# Editing a minibinder against the Lj965 prophage protein

The target is the Lj965 prophage protein from Lactobacillus, possibly a single domain of it. The site consists mostly of loops, with many lysine, arginine and histidine side chains.

Target sequence: MDIAEITKMIEAVKQIIEKNDYIDLPLFQNSSQLRLKGNNYNFILDLNRKGHRRPKCTFLLREKRNKEQPLVRVDIIGRPHQNPVGDFKWSNKVIPCPHLHRADFPKYGTHVAVPLLEKNENFQLSQNDLNNLCECLKKTLKFLNVDNINSYNFREQESLF

The starting binder, 63 residues long: SEERRRLRAELARLRARERRLRRRWRRLFRMGETNRTFDALDDVEEAIHVVKMRQNNIEHLLA

Predicted starting complex, target first:
């Protein structure tokens, strides 16, 4: 898949196609998926909180026909990412979460992370957003050009124990 | 030069390691998603990233 097609998929206007009005974030150590469609593409957004060695929260966009090729990864909680040396703003930096990976990043693809606690063109999280995974998810969906976010009720599930 | 030949040899070794790690990633991915396989996939993805960073650094030195 070439970079132009990846950019087209990332920028496509999308709709959530779940039948249930509620979208639940997965519980700690679980995962779930949201199905999206747009511009003749079918997408899966993985919501992943699995992993037993450290806390994790990752949102991962894939296209259904190319599930092995991530398009966008947003790491809300996870390990810091060491960027490669190159001709770009965050060359050779360690980027803490929250951060963003795009498969269409020139030359490096998803090996470059862009920080989300500072302004970048289309996507920024605030420190307050980090206390609310539903807000993190809604802002991720907005970045992905989802146009029916407000048709759904987003909620965090709470472990009773 | 000898240094450039050493860098090219190391780059070839890193590319071979990347191919092995990507085969392992695909095997884990085909096994399906469980808590155990997610951790293993995460570890392999990090290893691939480290290998790619080392390749990139050598490529810059050879440029």
């Amino acid at each position: 898949m070439d970079i132009a097609e990846i950019t087209k998929m990332i920028e496509a206007v999308k709709q959530i196609i779940e039948k249930n009005d509620y979208i639940d974030l997965p519980l700690f150590q679980n995962s779930s998926q949201l199905r999206l469609k747009g511009n003749n593409y079918n997408f899966i957004l993985d919501l992943n909180r699995k992993g037993h060695r450290r806390p994790k929260c990752t949102f991962l966009l894939r296209e259904k026909r190319n599930k092995e090729q991530p398009l966008v990864r947003v790491d809300i909680i996870g390990r810091p990412h060491q960027n490669p040396v190159g001709d770009f703003k965050w060359s050779n930096k360690v980027i803490p979460c929250p951060h963003l990976h795009r498969a269409d990043f020139p030359k490096y693809g998803t090996h470059v992370a862009v920080p989300l606690l500072e302004k970048n063109e289309n996507f920024q999280l605030s420190q307050n957003d980090l206390n609310n995974l539903c807000e993190c998810l809604k802002k991720t969906l907005k970045f992905l050009n989802v146009d029916n976010i407000n048709s759904y009720n987003f909620r965090e599930q709470e472990s009773l124990f | 030069s000898e240094e450039r030949r050493r860098l090219r040899a190391e780059l070839a070794r890193l590319r071979a390691r990347e191919r092995r790690l990507r085969r392992r990633w695909r095997r884990l991915f085909r096994m399906g998603e469980t808590n155990r396989t997610f951790d293993a996939l995460d570890d392999v993805e990090e290893a691939i990233h480290v290998v790619k960073m080392r390749q990139n650094n050598i490529e810059h030195l050879l440029a």

The binder meets the site with two helices and the loop between them. Each trial makes one edit to the parent, meaning the best design so far. Every structure and outcome here is computed, and none is measured.

## The helices on either side of the binder's loop

Is the design predicted to bind worse after Phe38→Ser? No, it is predicted to bind better. Binder Phe38, early in the second helix, rests against target Asn48 and Lys50. Serine still touches Lys50 and adds hydrogen bonds to that residue's backbone and to target Lys56. Nearby, binder Glu33 and Asn35 gain hydrogen bonds too. A small polar side chain probably lets this region settle against the target. The edit is carried forward.

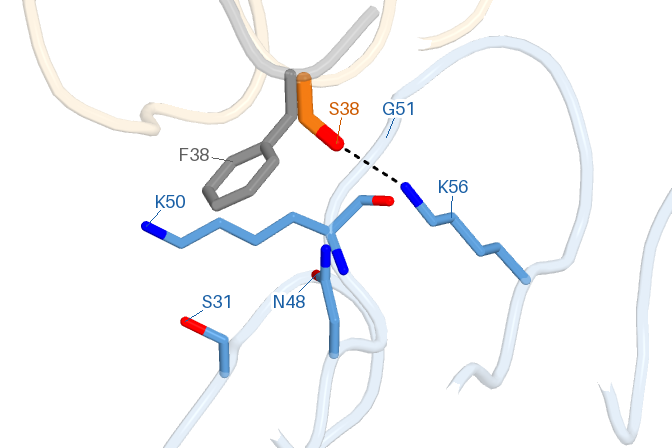
Binder Phe38→Ser, with the old side chain in gray, the new one in orange, and target residues including Asn48, Lys50 and Lys56 in blue. In every panel, a dashed line is a polar contact in that particular model; only those that persist from model to model count as bonds in the text.

In the model, does Arg26→Asn tighten or loosen the complex? It loosens it greatly. Binder Arg26, in the first helix, lies against target Glu68. With asparagine, the binder cannot be placed reliably, so there are no new contacts to compare. Arginine's reach and positive charge may both matter beside this acidic residue. The parent stays.

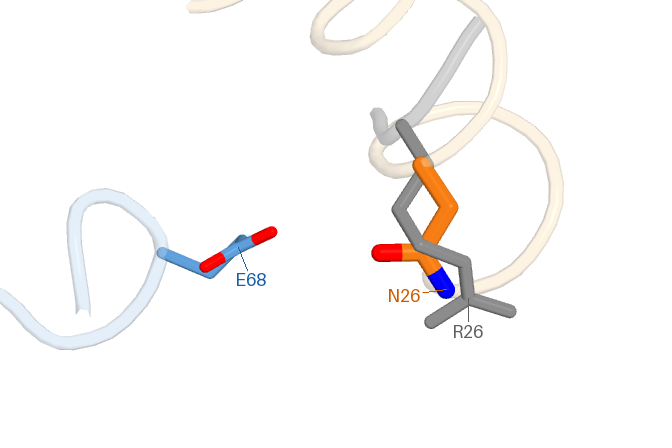
Binder Arg26→Asn beside target Glu68.

Is Asp39→Asn positive, negative or null for predicted affinity? Strongly negative, most likely. Binder Asp39 touches target Gly51 and Arg53 and hydrogen-bonds to the backbone of His52. Asparagine has a similar shape but no charge, and the variant finds no dependable binding position. This parent may rely on the acid's attraction to the basic target loop, and it keeps Asp39.

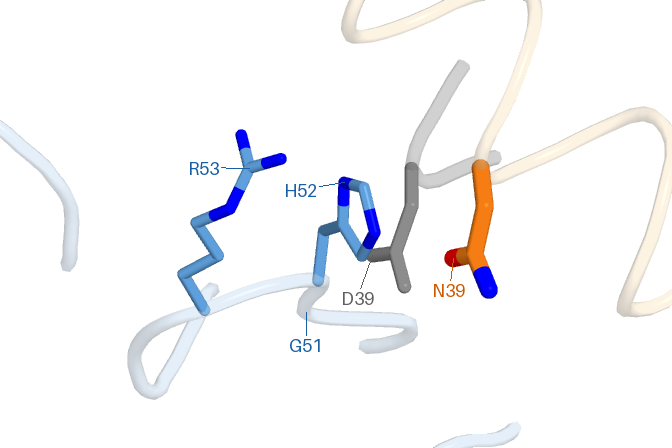
Binder Asp39→Asn with target Gly51, His52 and Arg53.

Is Ser38→Glu expected to weaken or strengthen binding? To weaken it. Glutamate forms a salt bridge with target Lys56 and a hydrogen bond to target Asn48, but gives up serine's bond to the Lys50 backbone. Binder Glu33 also loses its own bond to Asn48. Since serine outperforms both phenylalanine and glutamate, small size seems to count for more here than complementary charge. Ser38 stays.

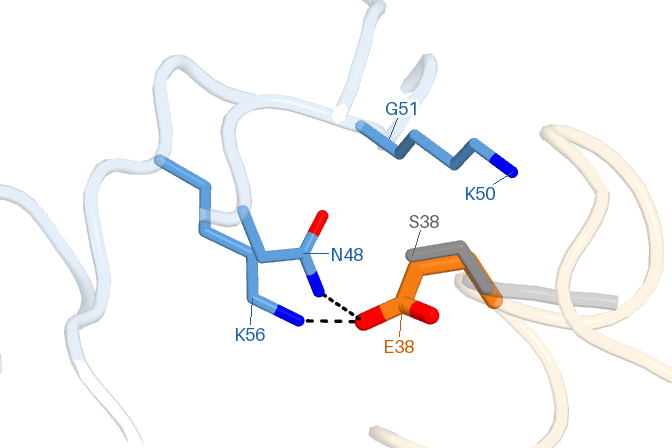
Binder Ser38→Glu among target Asn48, Lys50 and Lys56.

## The middle of the second helix

Does His49→Thr weaken predicted binding? Yes, severely. Binder His49 lies against target His81 and His111, hydrogen-bonding to both and to the backbone of Gln82. The threonine variant yields no trustworthy arrangement of the complex. Its short, branched side chain probably cannot span the partners that the histidine ring reaches. The parent keeps His49.

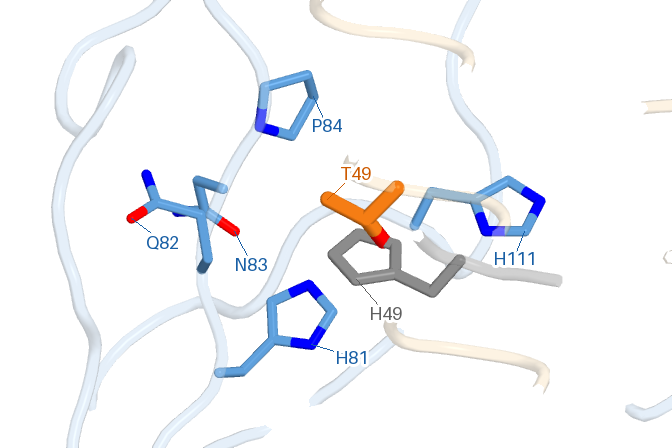
Binder His49→Thr with target His81, Gln82 and His111.

## The end of the first helix

Is it true that Phe29→Leu would impair recognition of the target? No, predicted recognition stays about steady. Binder Phe29 leans on target Lys67 and Glu68. With leucine the binder shifts: the new residue touches target Glu68 and Pro70, and its backbone hydrogen-bonds to Arg62. Binder Glu33 loses hydrogen bonds while other residues find new contacts, so gains and losses may cancel. The edit is not kept.

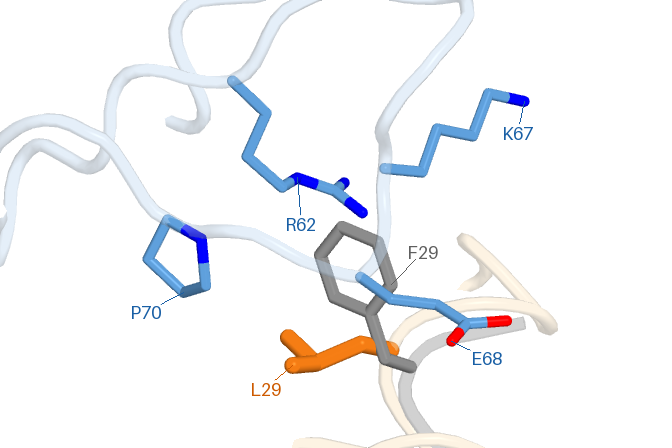
Binder Phe29→Leu near target Arg62, Lys67, Glu68 and Pro70, with the old binder overlaid on the new pose.

## Along the second helix

Does Glu46→His make a worse binder than the parent? No, the prediction is a better one. Binder Glu46 lies along target Arg79 and forms a salt bridge with it. Histidine keeps the packing without the bridge, and binder Met53 loses touch with target Asn83. A ring can sit well against arginine's flat end, but the contacts alone do not explain the gain. His46 is carried forward.

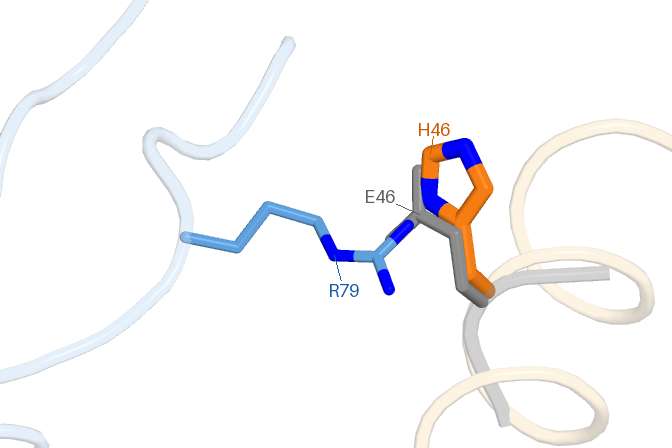
Binder Glu46→His beside target Arg79.

Does Asn56→Phe tighten or loosen the modelled complex? It tightens it. Binder Asn56 hydrogen-bonds to the backbone of target Val85. Phenylalanine trades that bond for packing against target Tyr108 and His111, and binder Met53 regains contact with Asn83. Covering these rings is plausibly worth more than a hydrogen bond that water could also supply. Phe56 joins the parent.

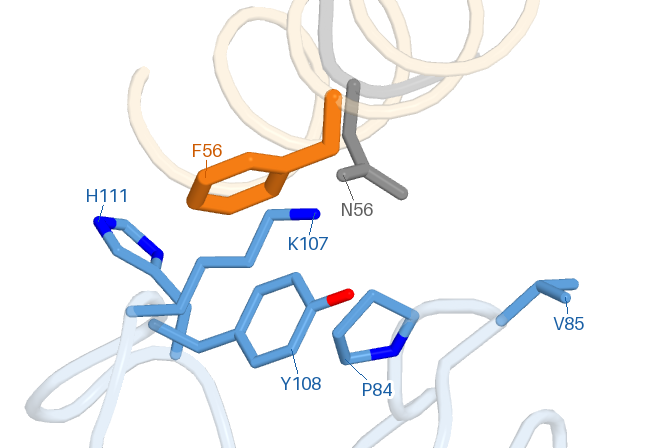
Binder Asn56→Phe with target Val85, Tyr108 and His111.

## The first helix and the loop

Would you rate Arg26→Met positive, negative or null for computed affinity? Negative, most likely. Methionine touches target Glu68, as arginine does, and also Leu60 and Arg62, but the binder adopts a different pose. Both neutral replacements fare worse than arginine, which suggests that positive charge near Glu68 helps to position the binder. Arg26 stays.

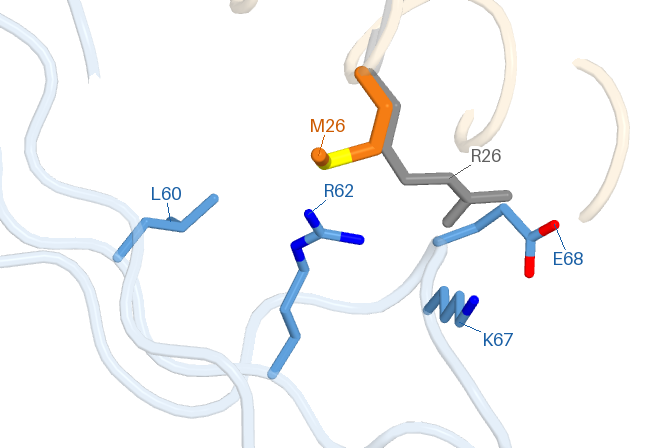
Binder Arg26→Met near target Leu60, Arg62 and Glu68, with the old binder overlaid on the new pose.

Does Arg15→Glu weaken or strengthen binding? Neither, as predicted binding is about steady. Binder position 15 makes no lasting contact with the target with either side chain, which probably explains why even a charge reversal is tolerated. The parent is unchanged.

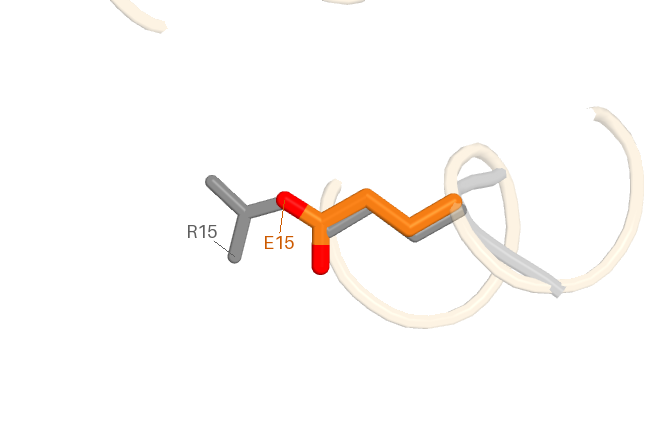
Binder Arg15→Glu, with no target residue near enough to draw.

Does Glu33→Ala weaken binding? No, modelled binding looks largely unaffected. In the binder's loop, Glu33 hydrogen-bonds to target Asn48 and forms a salt bridge with Lys56. Alanine loses both, yet still touches target Lys50 and bonds to it through the binder's backbone. The acid's interactions apparently add little on balance. The edit is not carried forward.

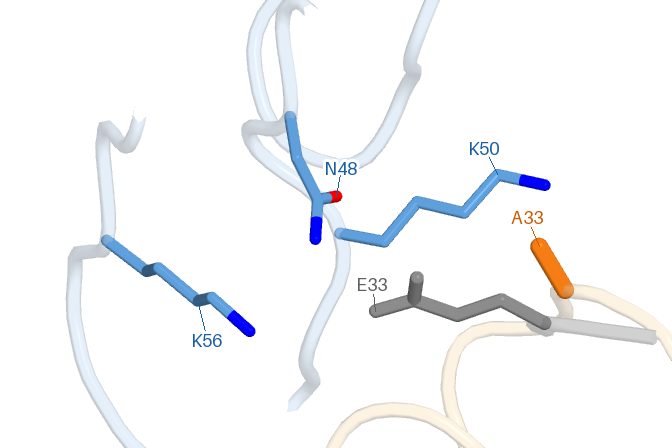
Binder Glu33→Ala with target Asn48, Lys50 and Lys56.

## Opposite target Pro84

Would Met53→Val impair recognition of the target? No, recognition is predicted to improve. Binder Met53 stretches over target Gln82, Asn83 and Pro84. Valine touches only Pro84, while binder Asn57 gains packing against target Val85. A compact side chain may let the helix sit more snugly, and it has less flexibility to lose on binding. Val53 enters the parent.

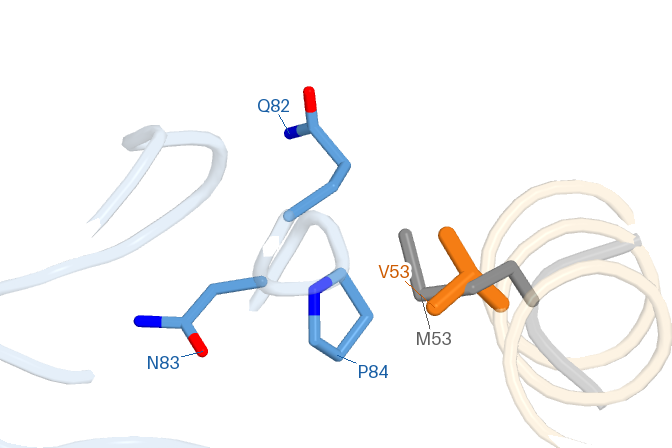
Binder Met53→Val against target Gln82, Asn83 and Pro84.

## Around the target's basic loop

Is the design a worse binder than the parent after Asn35→Asp? No, it is predicted to bind about the same. Binder Asn35 hydrogen-bonds to the backbones of target Gln29 and Gly51. Aspartate instead forms a salt bridge with target Lys50 and bonds through its own backbone to His52, which both versions touch. The exchange appears even, and Asn35 stays.

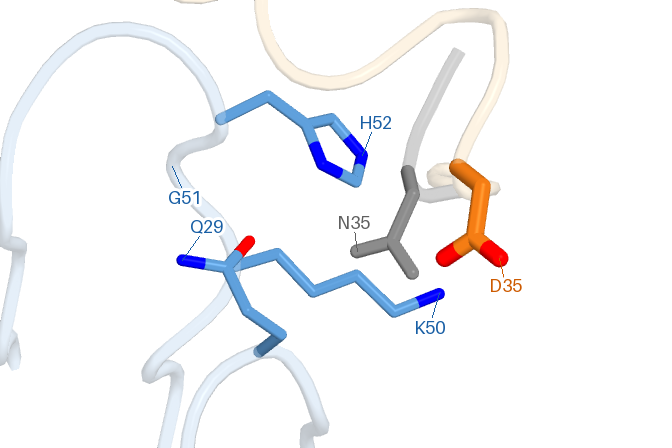
Binder Asn35→Asp with target Gln29, Lys50, Gly51 and His52.

In the model, does Asp42→Gln tighten or loosen the complex? Neither, to any clear degree. Binder Asp42 only grazes target Arg54 and Arg79. Glutamine bonds to the Arg54 backbone, rests on target Lys56, and bonds through its own backbone to Arg79. However, binder Asp43 loses its salt bridge with target Arg53, which may offset the gains. The parent keeps Asp42.

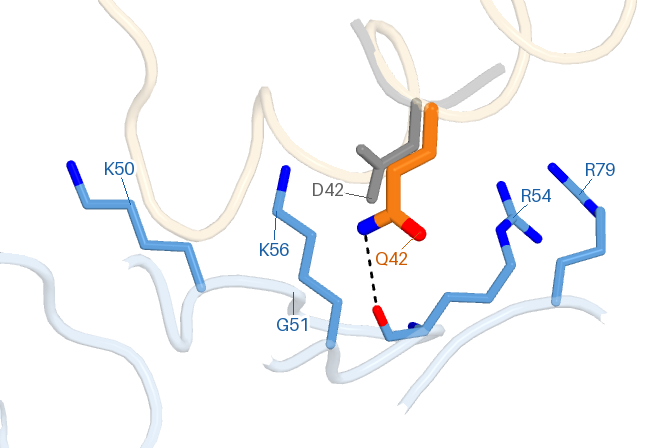
Binder Asp42→Gln near target Arg54, Lys56 and Arg79.

## The two ends of the second helix

Is Phe56→Tyr positive, negative or null for predicted affinity? Null, most likely. Either ring nestles against target Pro84, Tyr108 and His111. Tyrosine adds a hydrogen bond to the backbone of target Lys107 without evident benefit, suggesting that the ring does most of the work. Phe56 stays.

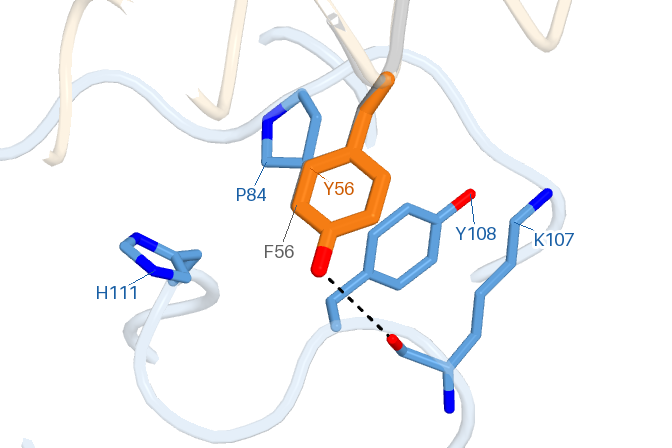
Binder Phe56→Tyr with target Pro84, Lys107, Tyr108 and His111.

On the present parent, does Asp39→Asn weaken or strengthen binding? Neither, for predicted binding holds about level. Binder Asp39 now has a salt bridge with target Arg53, along with hydrogen bonds to that loop. Asparagine merely touches target His52, and binder Glu33 loses its polar contacts, but binder Asp43 and His46 gain hydrogen bonds to target His52 and Arg79, respectively. The same edit was very costly earlier, so the edits adopted since may together make the interface less dependent on this acid. The parent stands.

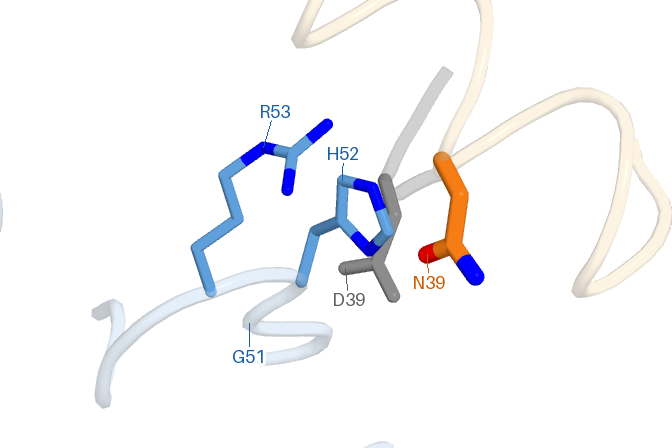
Binder Asp39→Asn beside target Gly51, His52 and Arg53.

Does Phe56→His weaken computed binding? Yes, it does. Histidine keeps contact with target Tyr108 but loses Pro84 and His111. Given that phenylalanine and tyrosine perform alike and asparagine trails phenylalanine, this patch seems to prefer a larger, more hydrophobic ring. Phe56 is retained.

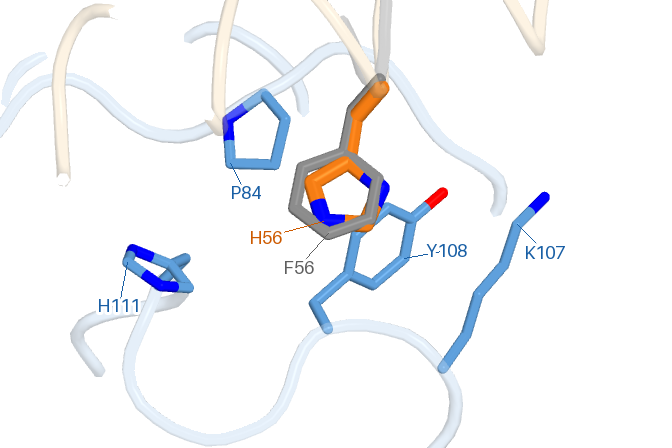
Binder Phe56→His with target Pro84, Tyr108 and His111.

Is it true that Asp39→Lys would impair recognition? No, recognition is predicted to stay about steady. Lysine touches only target His52, giving up aspartate's hydrogen bonds and its salt bridge with Arg53. As with asparagine, binder Glu33 loses its polar contacts and binder His46 gains a hydrogen bond to target Arg79. This parent appears not to need a negative charge at position 39. The edit is not kept.

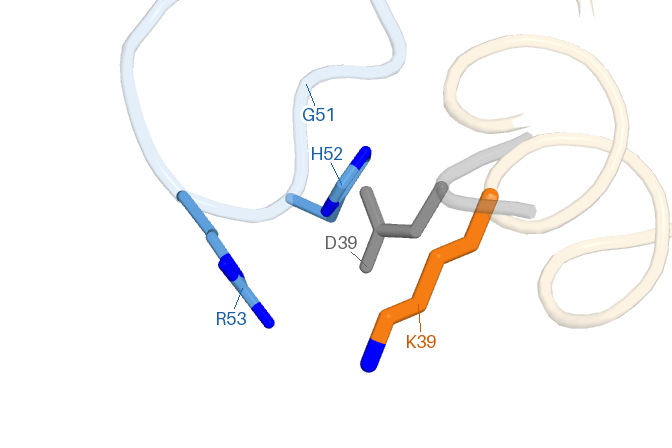
Binder Asp39→Lys with target Gly51, His52 and Arg53.

## The whole interface

The best design carries Phe38→Ser, Glu46→His, Met53→Val and Asn56→Phe. It is predicted to bind far better than the start, with a confidently modelled interface.

Its sequence: SEERRRLRAELARLRARERRLRRRWRRLFRMGETNRTSDALDDVEHAIHVVKVRQFNIEHLLA

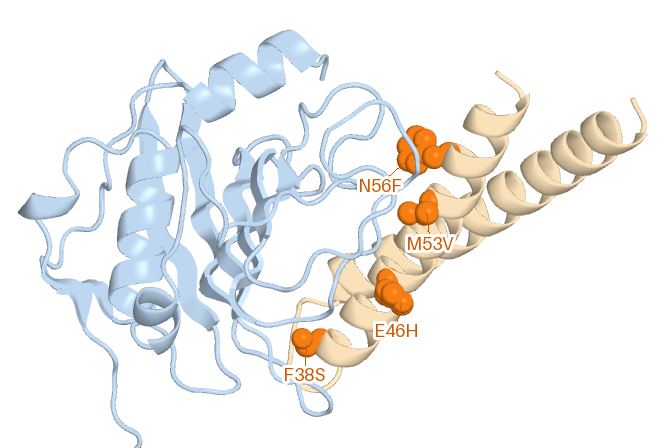
The final complex, with the target in pale blue, the binder in pale orange, and side chains that differ from the start as orange spheres.

The predictions favor a binder whose second helix carries most of the interface. They call for a small polar serine at 38 by target Lys50 and Lys56, histidine at 46 against Arg79, and histidine at 49 against His81 and His111. Farther along, they prefer a compact valine at 53 on target Pro84, and phenylalanine or tyrosine at 56 over Pro84, Tyr108 and His111. In the first helix, they favor arginine at 26 beside target Glu68. Binder Asp43 pairs with target arginines, though no trial tests its importance.

Binder positions 15, 29, 33, 35 and 42 tolerate the replacements tried. Aspartate is the safer choice at 39, where tolerance depends on the rest of the design. The predictions argue against bulky or long side chains at 38, neutral ones at 26, threonine at 49 and smaller polar ones at 56. They also caution against judging an edit by added salt bridges or hydrogen bonds alone, since on this target the fit of a side chain often appears to matter more.